Client: The target is an MmcQ/YjbR family DNA-binding protein from Bacillota. Its largely helical site mixes leucines and tyrosines with glutamines and glutamates. How does an antibody Fv cover the greasy parts without stranding the polar ones?

The target sequence: MNKKELAAHCLTQTGAREDYPFGPDPLVMKVASKMFALISDEGGFDNIALKCEPETAYLLRQQYAAVKPGYHLNKQHWNTVVMDGTVPDEEIRAMIDHSYALVARKLTRAEKQSLGL

The starting design: VH: EVQLVQSGAEVKKPGASVKVSCKASGYTSTISILHWVRQAPGQGLEWIGGIFPNRGKTKYRQKFQGRVTMTADTSTSTVYMELSSLRSEDTAVYYCARLTLILRPRGARLGDMVWGQGTLVTVSS VL: DVQVTQSPSSLSASVGDRVTITCRSSQSINKNSLENYLSWYLHKPGKAPQLLIYETSNRASGVPDRFSGSGSGTDFTLTISSLQPEDFATYYCMQERDIQLTFGQGTKVEIK

This is the structural model for those sequences.
Amino acid sequence: MNKKELAAHCLTQTGAREDYPFGPDPLVMKVASKMFALISDEGGFDNIALKCEPETAYLLRQQYAAVKPGYHLNKQHWNTVVMDGTVPDEEIRAMIDHSYALVARKLTRAEKQSLGL
Amino acid sequence: EVQLVQSGAEVKKPGASVKVSCKASGYTSTISILHWVRQAPGQGLEWIGGIFPNRGKTKYRQKFQGRVTMTADTSTSTVYMELSSLRSEDTAVYYCARLTLILRPRGARLGDMVWGQGTLVTVSS
Amino acid sequence: DVQVTQSPSSLSASVGDRVTITCRSSQSINKNSLENYLSWYLHKPGKAPQLLIYETSNRASGVPDRFSGSGSGTDFTLTISSLQPEDFATYYCMQERDIQLTFGQGTKVEIK
């Protein structure tokens, strides 16, 4: 998947929106005020940083060399996935869905109601 | 469907090594761990260790650390377990078992665990 | 290390009996989303172990409705509502934590 395809999948999530809180790179995907994905092309590959449960994050890193601890993020809760072709697209979509679900679960009741969650 | 076919029974002397193979056939999912579990006569199931075949990362039960080596050959979809310095108490049926982890929005869940047919290893003095 | 203790070690029962097997973990793994990953297996001599229940209460594909699992925290139960002739076997609970698999010592269910 490339940056455009990553962003497109992120935007399928209810209440997901694009933002650029740090300038033109990374592209940040948010639900309400919370980040659930950061999409960048830093380092010669498209990559996506995603929130992940710590045990699941560890398992994914053991499975895929392209799954690394989150750069500039809490390494226990964030992975960076490099788009080098070694992680199947189905798995990348599952990682995006997981990140969104973790973040959406932590929204306030008012935020959830406003978004129809 | 994934099937696991193990190598045949082995008879070894104390102090020798044994290498058991486990070949996967059929479609494989994205996250999988191949475990080795044994059962000695009259005993329960005992976990030996596991391997992530794609990266070759291993974790061994402390009891076996230093005597066990697990390797994977992704080109043949085969995982190997080698146990060295065999003793009579290593007589057991050795199983490979593939655990699939399925990432869902609420987190990883244990998918199917598929077992090989077992390999009898007899260590006789 | 996680320790997993089954009770009883063995039991005798007749076809049609309700059988209950318990499993206790030395540590609760309720601190993350993978908590309560406890499974139940059936094992007969000369055959590979068969998964019955995963994630505490979900029946594996093809497992009859007479098998049910329950529990939380450190205490878990397998129930066979009406024992059938093919159910005489050894049953194991298994807990996964940090990749490691920990099996209970087994419960042998024998014909009375």

Consultant: We can compare each variant with the working design, the best one so far. The structures and the direction of every binding change are computed, with no measurement to confirm them. Binder residues carry HC or LC for heavy or light chain, and unprefixed residues are the target's. Numbering is sequential along each chain, not an antibody scheme.

Client: What does HC P105N do in CDR-H3?

Consultant: It makes a poorer predicted binder. The proline rests against D97 while its backbone hydrogen-bonds to H98. The variant has no reliable pose, so I can only suggest that proline's rigidity helps shape this loop.

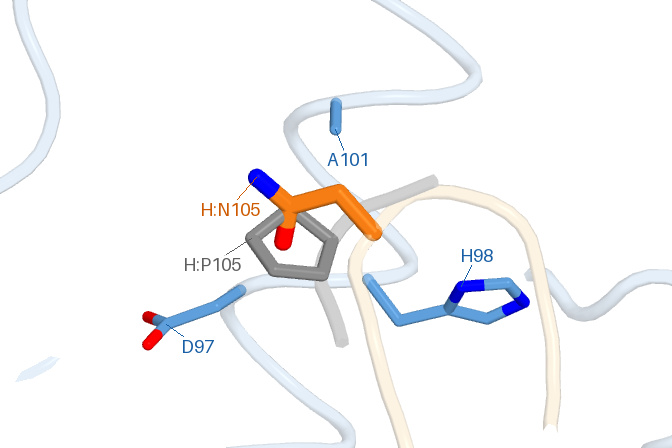
HC P105N near target D97, H98 and A101, with the old side chain gray, the new one orange and target residues blue. Throughout, dashed lines are the polar contacts of just the one model drawn; some don't hold up in repeat predictions, and the text doesn't count them.

Client: And HC L103F, in the same loop?

Consultant: Predicted binding is far weaker. Leucine nestles against A94, M95 and H98 on a target helix. A rigid aromatic ring may be too bulky there, though its placement is too uncertain to tell.

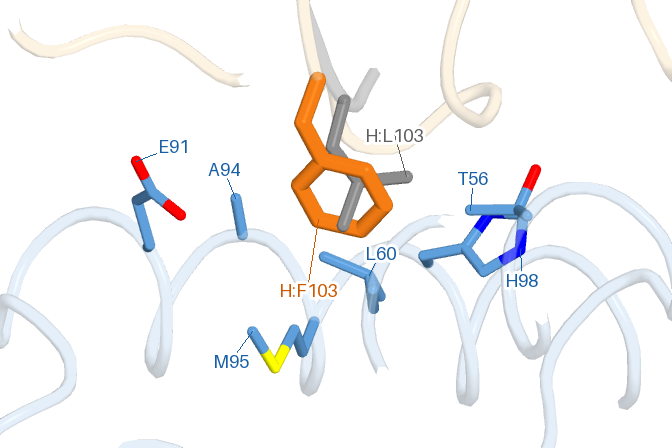
HC L103F amid target T56, L60, A94, M95 and H98.

Client: What about HC R55S in CDR-H2?

Consultant: It is predicted to bind more tightly and becomes the working design. Arginine hydrogen-bonds to the R61 backbone and lies along Q62 through A65. Serine instead bonds to the Q62 backbone, and its main chain pairs with that of Q63. Meanwhile HC K57 takes over the R61 bond and touches Q62, and HC N54 meets Y64. The smaller residue probably lets the whole loop settle.

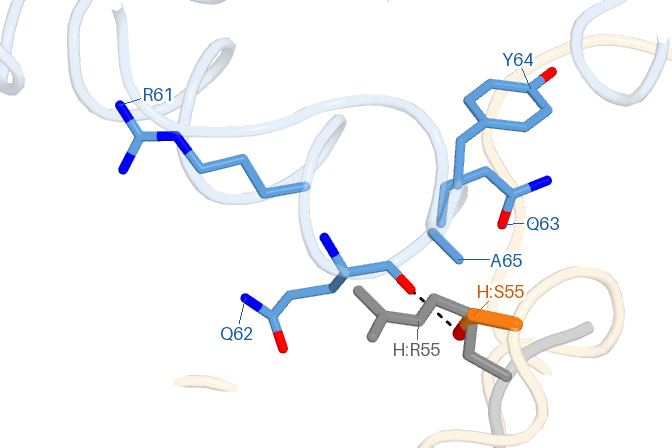
HC R55S beside target R61 through A65.

Client: How does LC S33H fare in CDR-L1?

Consultant: Predicted binding is weaker. In the working design, serine hydrogen-bonds to E55, whereas histidine finds no lasting partner. LC L34 also loses its backbone bond to E55, and LC E35 leaves Y58 and L59, suggesting that the ring unsettles its neighbors.

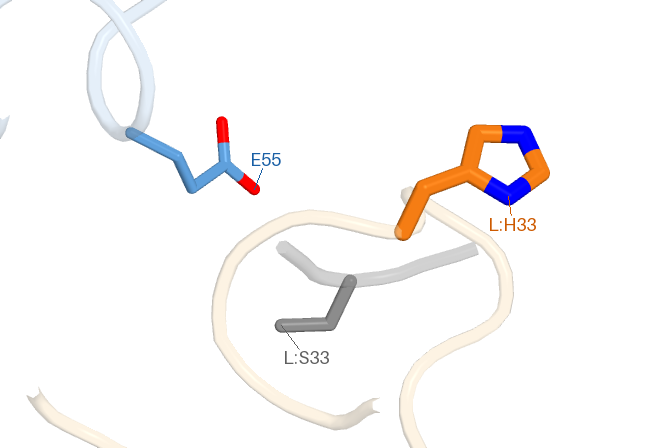
LC S33H with target E55.

Client: Back in CDR-H2, what comes of HC K57Y?

Consultant: A far poorer predicted binder. Lysine lies against Q62 and donates a hydrogen bond to the R61 backbone. Tyrosine may be unable to copy that flexible reach, but there is no trustworthy pose to show it.

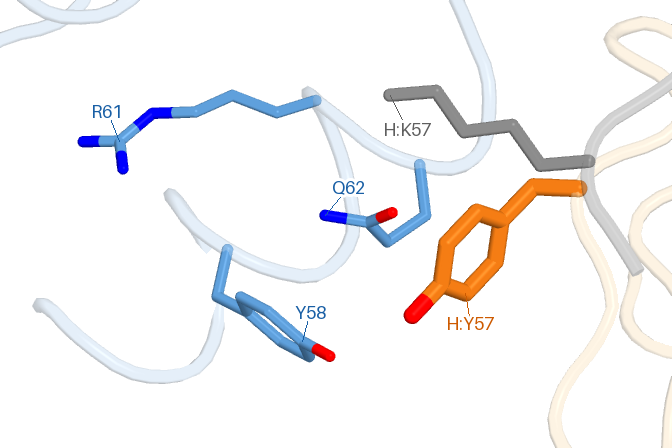
HC K57Y near target Y58, R61 and Q62.

Client: What happens with LC D98E in CDR-L3?

Consultant: It is predicted to bind more weakly. Aspartate hydrogen-bonds to Y58, while glutamate holds no stable contact. LC S33 trades its E55 bond for contact with E53, HC N54 leaves Y64, and HC S55 loses its Q63 bond. Since the charge is unchanged, the extra length is the likely cause.

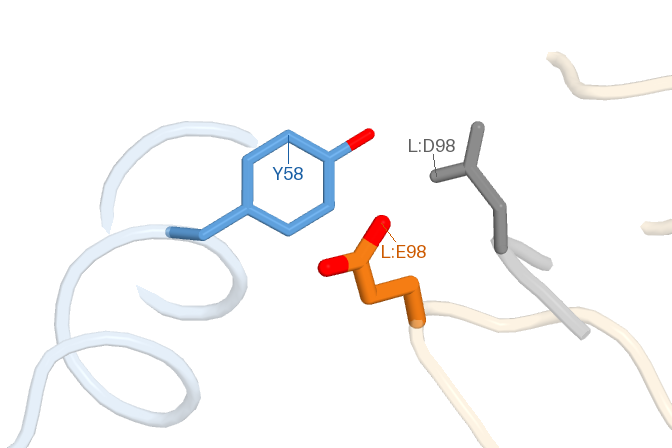
LC D98E with target Y58.

Client: And HC I31F in CDR-H1?

Consultant: This is a better predicted binder, and the mutation is carried forward. Isoleucine touches L60 and Q63. Phenylalanine keeps both and reaches L59, plausibly shielding more of this helix's greasy face from water.

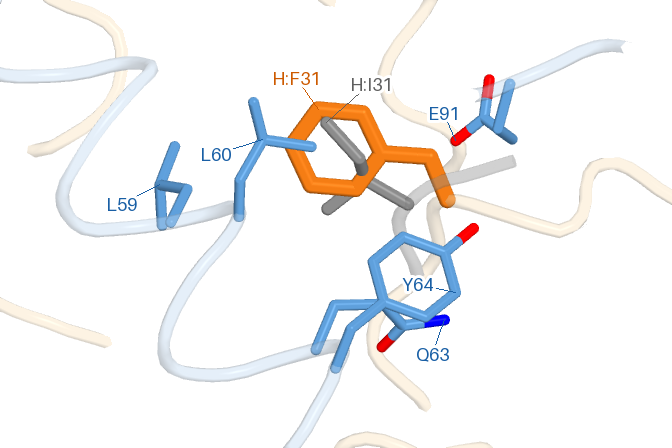
HC I31F among target L59, L60, Q63, Y64 and E91.

Client: What does HC F31V do at that same position?

Consultant: Predicted binding is weaker, so phenylalanine stays. Valine touches Q63 and Y64 but neither leucine, and HC S55 loses contact with Y64. Comparing valine, isoleucine and phenylalanine, I infer that spanning both L59 and L60 is what pays.

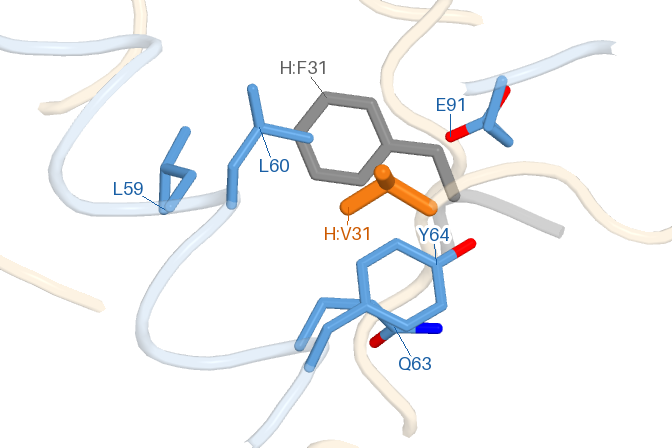
HC F31V among target L59, L60, Q63, Y64 and E91.

Client: How about LC S33K in CDR-L1?

Consultant: It is a poorer predicted binder. One might expect lysine to pair with E55, but it gives up serine's hydrogen bond and makes no persistent contact. HC S55 also slips off Y64. As with histidine, a larger side chain seems unable to replace a short, well-placed hydroxyl.

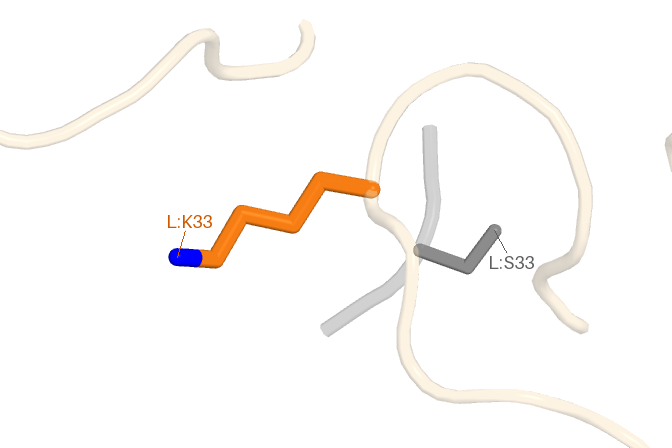
LC S33K, with the old binder laid onto the new pose and no target residue close enough to draw.

Client: What is the effect of HC S55I in CDR-H2?

Consultant: Predicted binding is far weaker. Isoleucine touches Q62 and A65 but lacks serine's bonds to the target backbone. HC F52 loses L59, and HC N54 loses Q63 and Y64. New hydrogen bonds from HC K57 to Q62 and from the HC R104 backbone to H98 do not compensate. With arginine also behind serine, this position appears to need something small and polar.

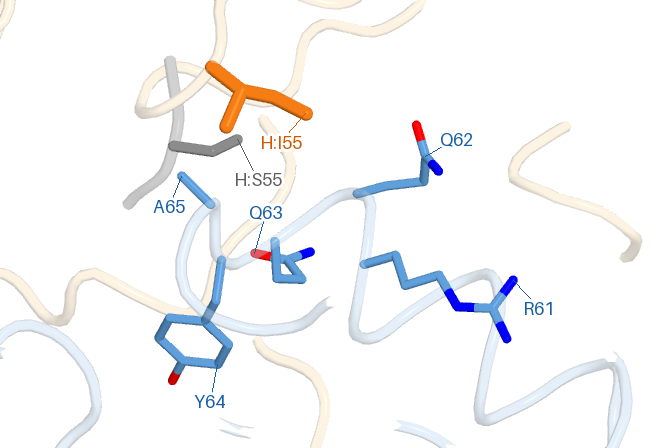
HC S55I beside target R61 through A65.

Client: And LC L34Y in CDR-L1?

Consultant: That variant is predicted to bind far more weakly. Leucine sits against L59, with its backbone hydrogen-bonded to E55. Tyrosine touches both residues but loses the bond. Although LC S33 gains a bond to T56, LC E35 parts from L59, HC N54 from Q63, and HC S55 from Y64. The larger ring may nudge both chains out of register.

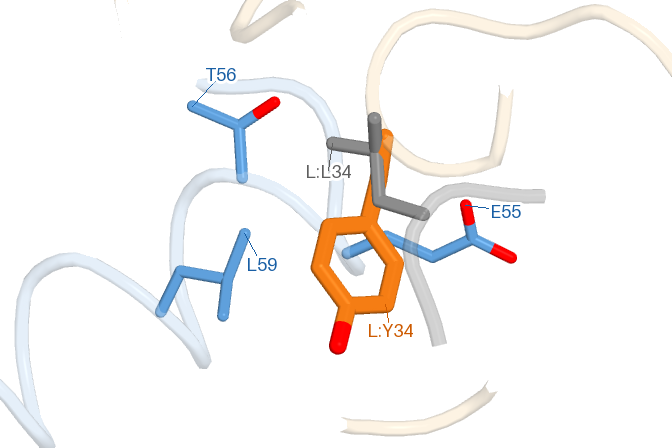
LC L34Y near target E55, T56 and L59.

Client: Where does HC T30I, in CDR-H1, leave us?

Consultant: With a poorer predicted binder. Threonine hydrogen-bonds to Y64, touches P88 and bonds through its backbone to Q63. Isoleucine exchanges all that for contact with E91. Both side chains are branched, so the missing hydroxyl is a likely explanation.

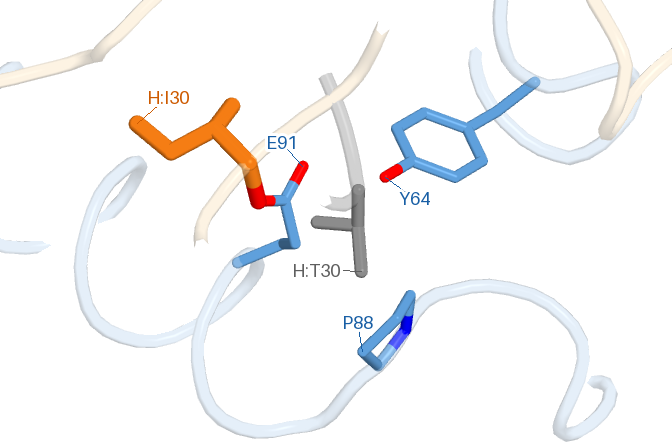
HC T30I near target Y64, P88 and E91.

Client: What about HC K57E in CDR-H2?

Consultant: Predicted binding is far weaker. Glutamate still touches Q62 but cannot donate lysine's hydrogen bond to the R61 backbone. The binder shifts, with HC F52 losing Q63 and HC N54 losing Q63 and Y64. Together with the tyrosine result, this argues for a long, flexible donor.

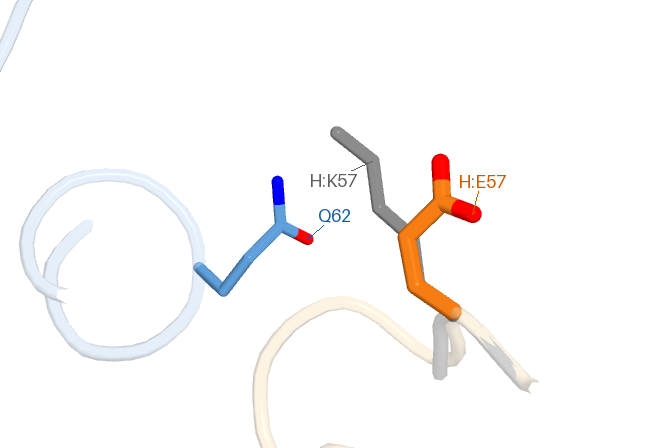
HC K57E near target Q62, with the old binder laid onto the new pose.

Client: How does LC E35L fare in CDR-L1?

Consultant: Predicted binding is stronger, and the mutation joins the working design. Glutamate lies against Y58 and L59, and leucine keeps those contacts while adding E55. A nonpolar side chain probably suits that surface better, and it removes a negative charge near an acidic target residue.

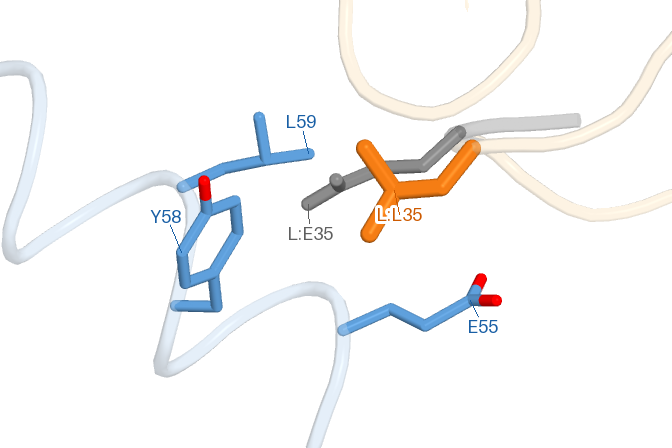
LC E35L against target E55, Y58 and L59.

Client: And HC N54G in CDR-H2?

Consultant: Predicted binding is about the same, so the working design keeps asparagine. That residue leans on Q63 and Y64, whereas glycine only grazes Q63. The contacts do not explain why the loss is tolerated.

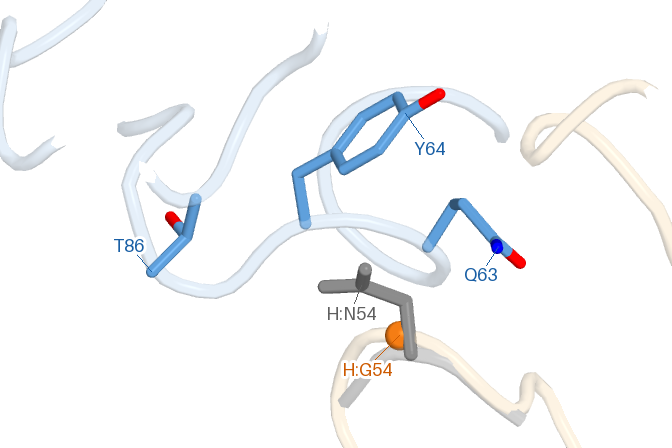
HC N54G near target Q63, Y64 and T86.

Client: Which design comes out best overall?

Consultant: The one carrying HC I31F/R55S and LC E35L. It is a far better predicted binder than the start, and its interface is modelled with confidence.

Its sequence: VH: EVQLVQSGAEVKKPGASVKVSCKASGYTSTFSILHWVRQAPGQGLEWIGGIFPNSGKTKYRQKFQGRVTMTADTSTSTVYMELSSLRSEDTAVYYCARLTLILRPRGARLGDMVWGQGTLVTVSS VL: DVQVTQSPSSLSASVGDRVTITCRSSQSINKNSLLNYLSWYLHKPGKAPQLLIYETSNRASGVPDRFSGSGSGTDFTLTISSLQPEDFATYYCMQERDIQLTFGQGTKVEIK

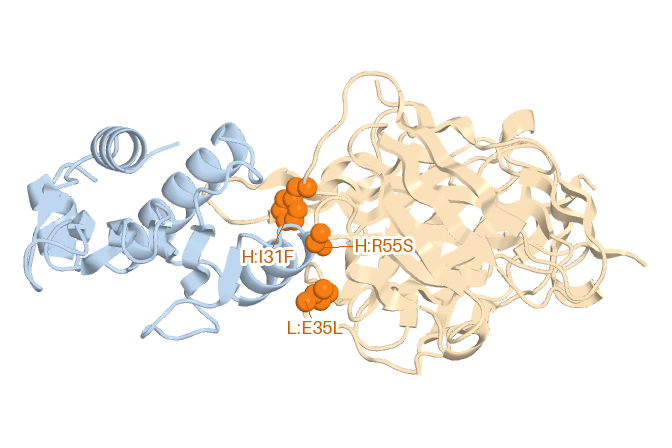
The whole final complex, target pale blue and binder pale orange, with the HC I31F/R55S and LC E35L side chains as orange spheres.

Client: So what does this target want from a binder?

Consultant: The predictions favor nonpolar cover around L59, with phenylalanine at HC 31 and leucines at LC 34 and LC 35. Against the helix bearing H98, they favor keeping HC L103 and HC P105.

They also favor precisely placed hydrogen bonds. Small HC S55 and long HC K57 engage the target backbone from R61 to Q63, while short polar side chains link HC T30 to Y64, LC S33 to E55, and LC D98 to Y58. The HC N54 side chain appears dispensable.

They disfavor the aromatics tried at HC 57, HC 103 and LC 34, bulk at HC 55 or LC 33, a longer acid at LC 98, and glutamate at HC 57 or LC 35. Added hydrophobic surface seems to help where it covers the target's leucines and leaves the surrounding hydrogen bonds intact.